Side-chain replacements in a nanobody against an HPt domain

The nanobody covers a mostly helical surface of an HPt domain-containing protein from unclassified Acidobacteriota, where leucine, isoleucine and methionine side chains lie among charged and polar ones. All structures and outcomes here are computed predictions, so experiments might show different effects on binding.

Target sequence: MAKNFIDLEELLERTENDRELMRDLLTIFKEEFPQRHQALREAVKSVNATQVVMEAHALKGMLSNLAAVEAATAVGELERLGRKNETSKFLESLSRFEAIAKELSRQVEACMAEVSG

Starting nanobody: EVQLVESGGGLVQPGGSLTLSCAASGFTFRMYRMAWYRQAPGKKRELVAFIDIRGKTNYMDSVKGRFTISRDNAKNSVYLQMNSLRAEDTAVYYCAAKGLPEPEDSWGQGTLVTVSS

A model of the two together, with the target as the first chain:
Amino acid sequence: MAKNFIDLEELLERTENDRELMRDLLTIFKEEFPQRHQALREAVKSVNATQVVMEAHALKGMLSNLAAVEAATAVGELERLGRKNETSKFLESLSRFEAIAKELSRQVEACMAEVSG
Amino acid sequence: EVQLVESGGGLVQPGGSLTLSCAASGFTFRMYRMAWYRQAPGKKRELVAFIDIRGKTNYMDSVKGRFTISRDNAKNSVYLQMNSLRAEDTAVYYCAAKGLPEPEDSWGQGTLVTVSS
């Protein structure tokens, strides 16, 4: 059984079953996530804690708006690590986030197909 | 870090016009509902105008037909066009960002609008 990283029922409830709004949020995620993800990767690679905090915070907000709580929590760990300057843990934390984000991205595509009908 | 910077306030005569601007950074602007609030001396901060991610607007009754909120997602900016200004519109005006499911609590320093003869 595949784990759902986007809580579609919660997202429908929060948007009051406004499928057009849901589609717009998912579309914005698809358009914005790659740039933010790449920026986070570069910040981790350069061991730039300040930039990790900034990019992780932006991603956490984006993911929370999609009711993607587990992904938001995972990237929120990177934000926490950056604020505490625990940079030796960046790569492990990033890897955990990226595994979730990969599956989330597949699920977003499925959700977009469903709400388009 | 999240920043909201308001500008465009000033002294204006009754019946005059002003355009307020709010420049946003540190978050994914397109995914947030944006609002203008105002606070007159000794009064509670009140919602003036609201614009959602689809561009739909709402206004408090006393400003309907006189104020127009708009957003420019390419410039990460929100605007308030204020026409037919009255003494009662005198206040510090604040820009705010509201995410789903919960509003963000980020406020700028505000911009003072004084409507005086």
């Amino acid at each position: 059984m595949a784990k759902n990283f986007i809580d579609l029922e919660e997202l429908l409830e929060r948007t009051e079953n406004d499928r057009e709004l849901m589609r717009d949020l998912l579309t914005i995620f698809k358009e914005e996530f790659p740039q933010r993800h790449q920026a986070l990767r570069e910040a981790v690679k350069s061991v730039n804690a300040t930039q990790v905090v900034m990019e992780a915070h932006a991603l956490k907000g984006m993911l929370s708006n999609l009711a993607a709580v587990e992904a938001a929590t995972a990237v929120g760990e990177l934000e926490r690590l950056g604020r505490k300057n625990e940079t030796s843990k960046f790569l492990e934390s990033l890897s955990r986030f990226e595994a979730i984000a990969k599956e989330l991205s597949r699920q977003v595509e499925a959700c977009m197909a469903e709400v388009s009908g | 870090e999240v920043q909201l910077v308001e500008s465009g306030g000033g002294l204006v005569q009754p019946g005059g016009s002003l355009t307020l601007s709010c420049a946003a950074s540190g978050f994914t602007f397109r995914m947030y509902r944006m609002a203008w609030y105002r606070q007159a001396p000794g009064k509670k901060r009140e919602l003036v105008a609201f614009i959602d991610i689809r561009g739909k607007t709402n206004y408090m009754d006393s400003v309907k037909g006189r104020f127009t909120i708009s957003r420019d997602n390419a410039k990460n900016s929100v605007y308030l066009q204020m026409n037919s200004l009255r003494a009662e519109d005198t206040a510090v005006y604040y820009c705010a960002a509201k995410g789903l499911p919960e509003p963000e609590d980020s406020w700028g320093q505000g911009t003072l609008v004084t409507v005086s003869s």

Numbering runs sequentially along each chain, without an antibody scheme. At the start, the binder's CDR1 loop lies against target Ile28, Glu32 and Met62, CDR2 against Leu21 and Asp24, and CDR3 against Arg14 and Asn65. Each design is made from, and compared with, the working design, meaning the best so far.

Design 1. What does M31S in CDR1 do?

Result: It ranks far lower. Binder Met31 rests against target Leu25, Ile28, Met62 and Leu66, whereas the serine version cannot be placed reliably. Serine is probably too short and polar to cover this hydrophobic patch.

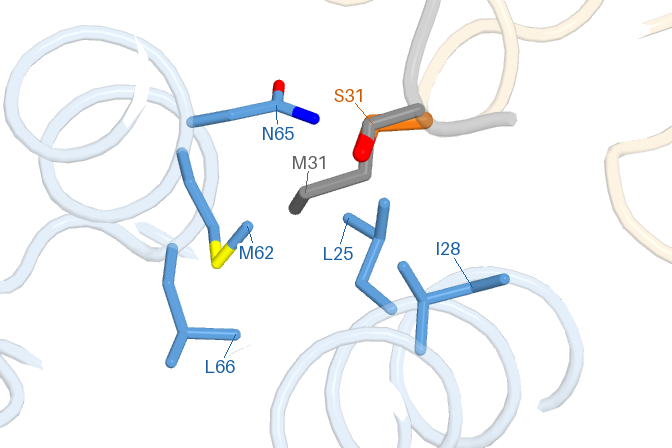
M31S, with the old side chain gray, the new one orange, and target residues, including Leu25, Ile28 and Met62, blue. Only one of the repeated predictions is pictured each time, with dashes for its possible hydrogen bonds; the description keeps to bonds found in a majority of the models.

Design 2. How does F29S/K98T/P101G, spanning CDR1 and CDR3, fare?

Result: The calculation strongly disfavors it and finds no dependable pose. Of the three original residues, only Pro101 steadily touches the target, at Arg14. Altered loop shape could be responsible, but no single replacement can be blamed.

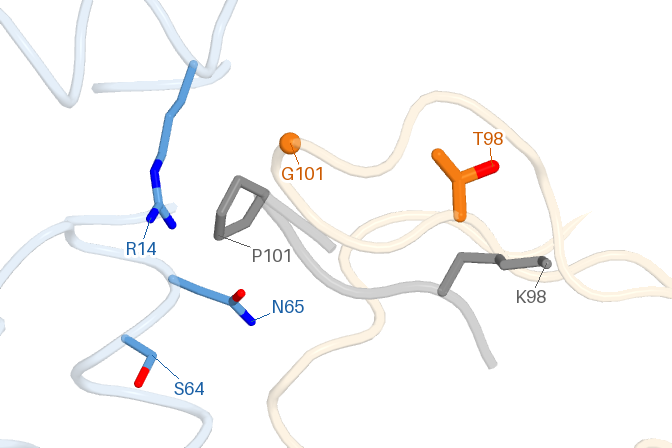
P101G and K98T with target Arg14, Ser64 and Asn65.

Design 3. What follows from M31R in CDR1?

Result: This design ranks far lower, and its placement is uncertain. Arginine has the length that serine lacks, but it would bring a charge into the nonpolar surroundings of binder Met31, which is probably costly.

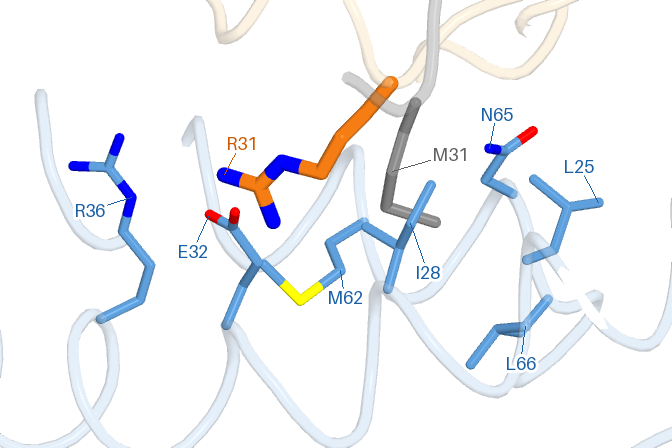
M31R with target Leu25, Ile28, Glu32 and Met62.

Design 4. How does T28S in CDR1 compare?

Result: It is favored and becomes the working design. Threonine leans on target Glu32 and Met62, while serine hydrogen-bonds to Glu32. Losing the methyl group may let the hydroxyl turn toward the carboxylate. Binder Leu100 also gains a backbone hydrogen bond to target Arg14.

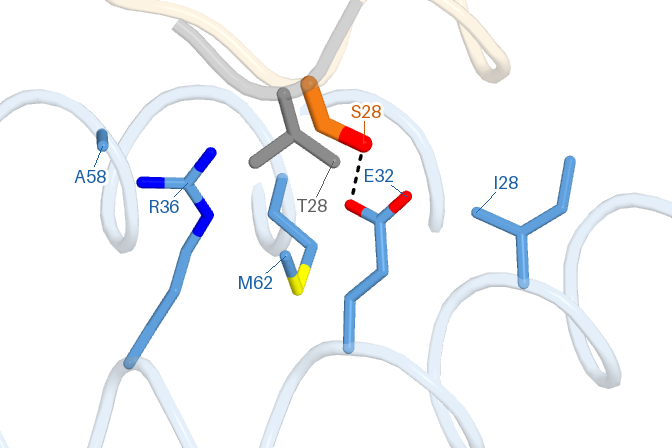
T28S with target Glu32, Arg36 and Met62.

Design 5. What happens with S28T/M31I/G99S in CDR1 and CDR3?

Result: The combination is heavily disfavored, with no trustworthy pose. It undoes the previous gain, puts a branched side chain at binder position 31, and enlarges Gly99, which grazes target Asn65. These effects cannot be separated.

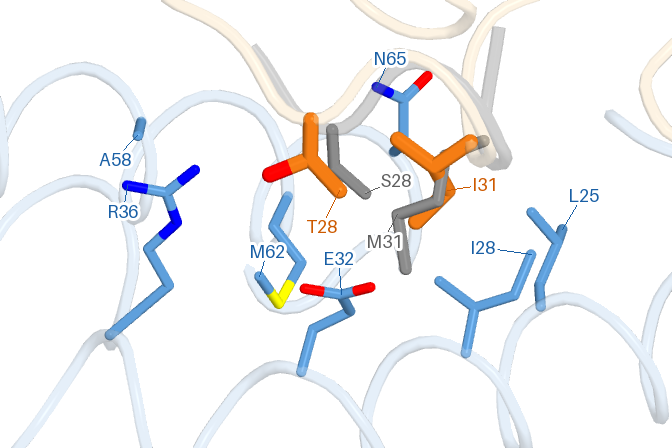
M31I and S28T with target Ile28, Glu32 and Met62.

Design 6. Where does G26Y in CDR1 rank?

Result: About level, so the glycine stays. Glycine brushes target His57 and Ala58, and the tyrosine ring finds no lasting partner. A new backbone hydrogen bond from binder Phe27 to target Arg36 brings no net advantage.

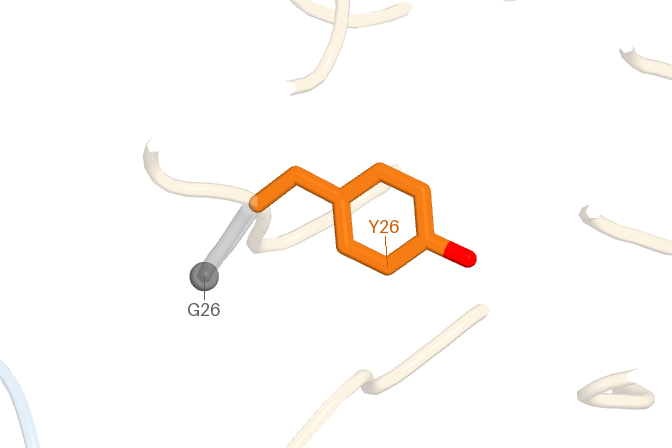
G26Y, with no target residue near enough to draw.

Design 7. And G26M at the same position?

Result: It ranks lower. Methionine likewise finds no steady contact, although binder Phe27, Met31 and Leu100 gain packing against target Ala58, Asn65 and Arg14, respectively. The contacts do not explain the decline.

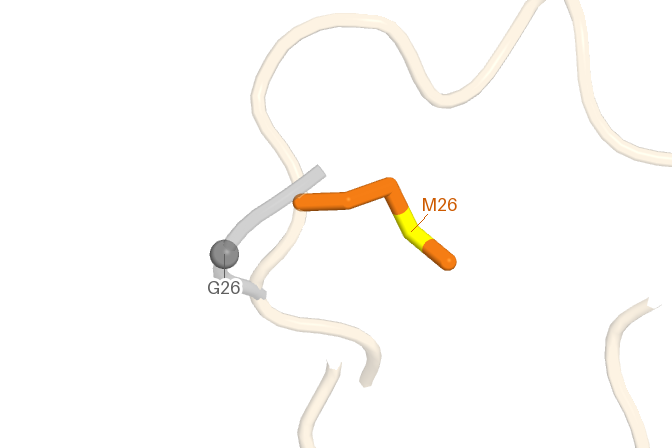
G26M, with the old binder laid onto the new pose and no target residue close enough to show.

Design 8. What is the effect of L100I in CDR3?

Result: The ranking hardly moves, and leucine is kept. Leucine makes backbone hydrogen bonds to target Arg14 and Asn65. Isoleucine retains the second and lies against target Arg14 and Leu25, plausibly an even trade.

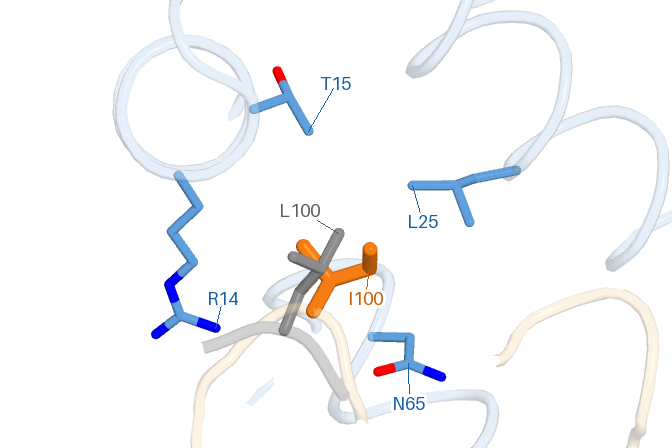
L100I with target Arg14, Leu25 and Asn65.

Design 9. How does the calculation treat M31L in CDR1?

Result: It is strongly disfavored, leaving the pose unresolved. In the working design, Met31 nestles among target Ile28, Phe29, Met62 and Leu66. Leucine is also hydrophobic and similar in size, so the site seems to need methionine's flexible, unbranched shape.

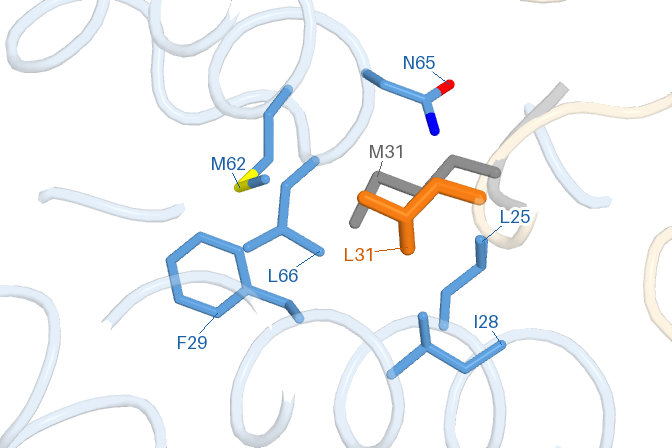
M31L with target Ile28, Phe29, Met62 and Leu66.

Design 10. What comes of P101F in CDR3?

Result: It ranks far higher and is carried forward. Proline meets only target Arg14, whereas phenylalanine also reaches Leu11, Thr15, Asn65, Leu66 and Ala67. The ring probably buries nonpolar surface that proline leaves open, outweighing the loss of binder Leu100's backbone hydrogen bond to target Arg14. Binder Met31 also gains contact with target Asn65.

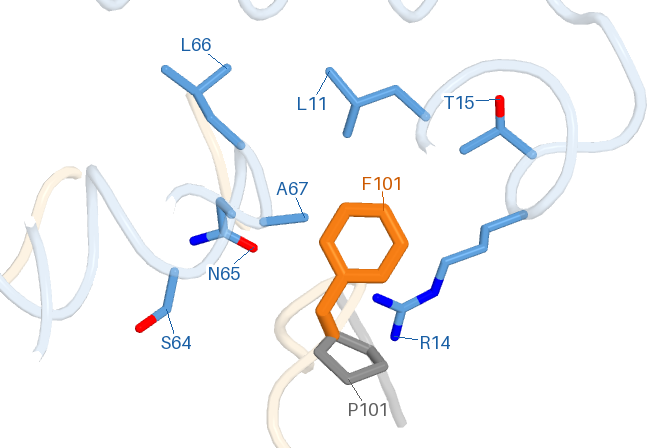
P101F with target Leu11, Arg14, Thr15, Leu66 and Ala67.

Design 11. How does F27M in CDR1 fare?

Result: It roughly ties and is not adopted. Phenylalanine skims target Arg36 and Ala58, while methionine makes a backbone hydrogen bond to Arg36. Binder Ser28 and Glu102 gain packing, but binder Tyr32 loses its hydrogen bond and packing with target Asn65, perhaps cancelling the gains.

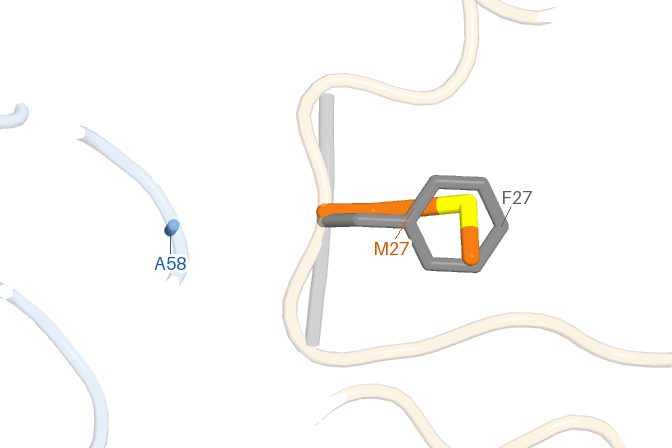
F27M with target Ala58.

Design 12. What does F27I/R30K/L100I do across CDR1 and CDR3?

Result: The calculation disfavors it. Binder Arg30 forms salt bridges with target Glu31 and Glu32, but lysine keeps only the first. Ile27 scarcely reaches target Arg36, and Ile100 lacks leucine's contact with target Leu21. Either loss might matter, despite a new salt bridge from binder Arg54 to target Asp24.

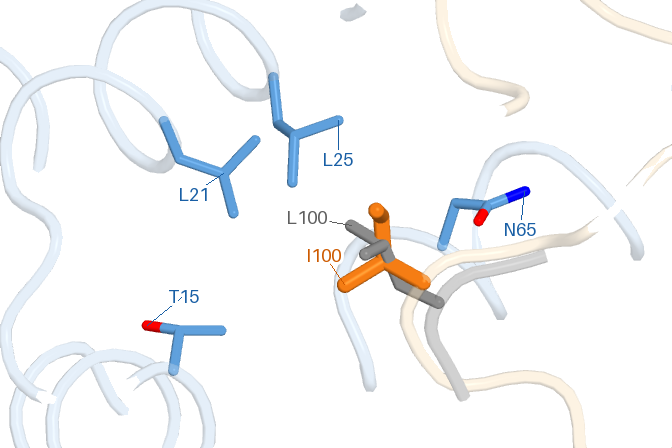
L100I with target Leu21, Leu25 and Asn65.

Design 13. Where does G26Y/F27M/E102T, in CDR1 and CDR3, rank?

Result: Higher, and all three replacements enter the working design. Where the old residues make only glancing contacts, Tyr26 lies against target Met54, Met27 makes a backbone hydrogen bond to target Arg36, and Thr102 meets target Ser64. Binder Glu1 loses a salt bridge to target Arg83, and some packing on target Asn65 disappears. G26Y and F27M are each neutral in earlier designs, so the gain may reflect cooperation, E102T, or both.

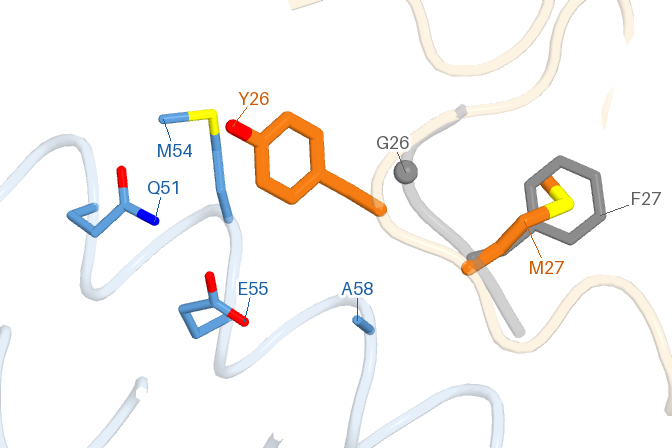
G26Y and F27M with target Met54, Glu55 and Ala58.

Design 14. What happens when M27F restores phenylalanine in CDR1?

Result: The design ranks lower. The backbone hydrogen bond to target Arg36 gives way to faint contact with Arg36 and Ala58, and new contacts by binder Glu1 and Met31 do not compensate. Methionine thus helps in this setting, possibly by letting the backbone settle closer.

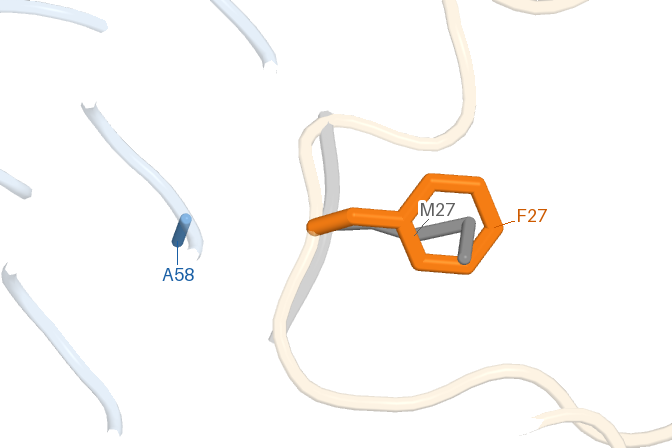
M27F with target Ala58.

Design 15. How does T102H in CDR3 compare?

Result: The calculation has no clear preference, so threonine remains. Histidine keeps the contact with target Ser64 and adds packing and hydrogen bonds at Asn65 and Gly61, bonding to the latter's backbone. Meanwhile, binder Met31 trades target Phe29 for Leu66. A richer set of contacts need not rank higher.

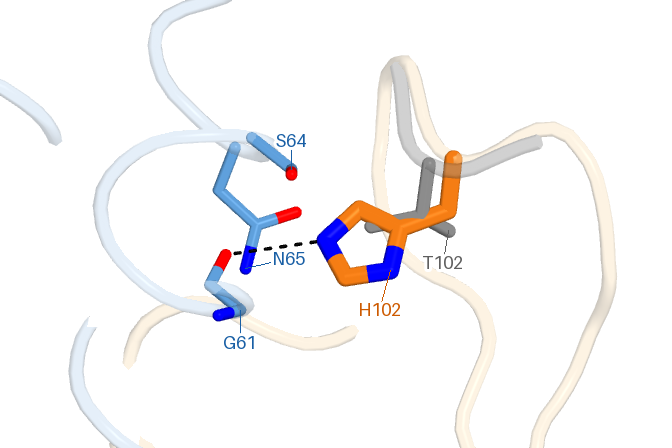
T102H with target Gly61, Ser64 and Asn65.

Design 16. What follows from S28R in CDR1?

Result: It is sharply disfavored, and no reliable complex emerges. Serine hydrogen-bonds to target Glu32 and sits against Met62. Arginine could in principle pair with the glutamate, but is probably too bulky for a site that prefers serine even to threonine.

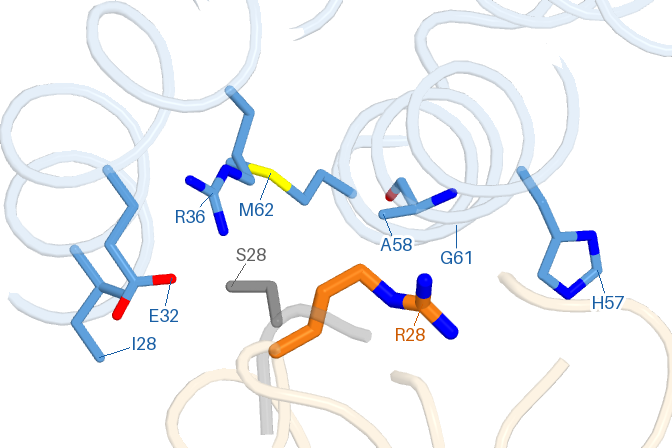
S28R with target Glu32, Arg36, Ala58 and Met62.

Design 17. What is the effect of Y26F/G99S/F101I in CDR1 and CDR3?

Result: It ranks far lower. Phe26 keeps the contact with target Met54. Ser99 gains a hydrogen bond to target Asn65 as binder Leu100 loses its own. Ile101 gives up target Thr15 and Leu66, while adding Asn65 and a backbone hydrogen bond to Arg14. Losing the ring at position 101 is a plausible cause, but this design does not isolate it.

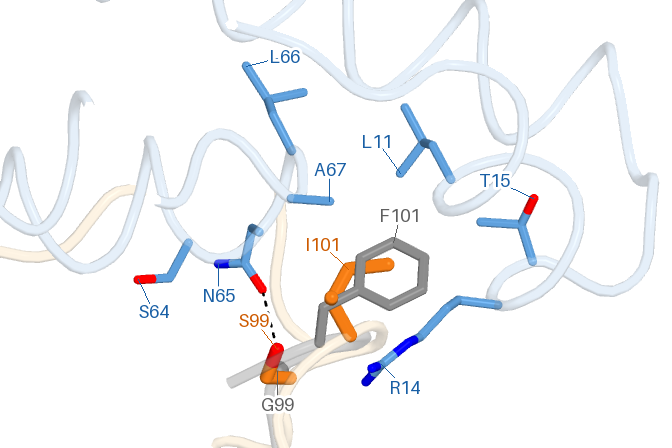
F101I and G99S with target Arg14, Thr15, Asn65 and Leu66.

The best overall is design 13, which carries G26Y/F27M/T28S/P101F/E102T. It ranks far higher than the start, and its interface is predicted with confidence.

Final nanobody: EVQLVESGGGLVQPGGSLTLSCAASYMSFRMYRMAWYRQAPGKKRELVAFIDIRGKTNYMDSVKGRFTISRDNAKNSVYLQMNSLRAEDTAVYYCAAKGLFTPEDSWGQGTLVTVSS

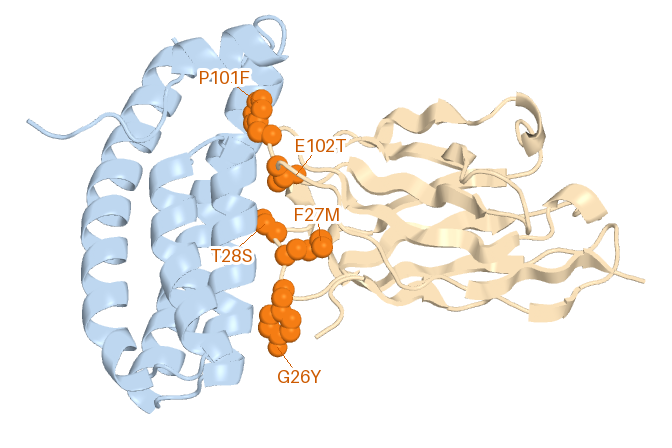
The final complex, with the target pale blue, the binder pale orange, and side chains that differ from the start as orange spheres.

Against this target, the predictions favor two hydrophobic anchors: methionine at binder position 31, among target Leu25, Ile28, Phe29 and Met62, and phenylalanine at 101, spanning target Leu11, Arg14, Thr15, Leu66 and Ala67. They also favor a small hydrogen-bonding serine at 28, facing target Glu32, and methionine at 27 when binder Tyr26 and Thr102 accompany it.

The favored design retains binder Arg30 opposite target Glu31 and Glu32, binder Arg54 opposite target Asp18 and Asp24, and an aliphatic residue at 100 whose backbone bonds to target Asn65, although neither arginine is tested alone. Position 102 accepts threonine or histidine. The predictions argue against serine, arginine or even leucine at binder position 31, against a bulky arginine at 28, and, less strongly, against methionine at 26.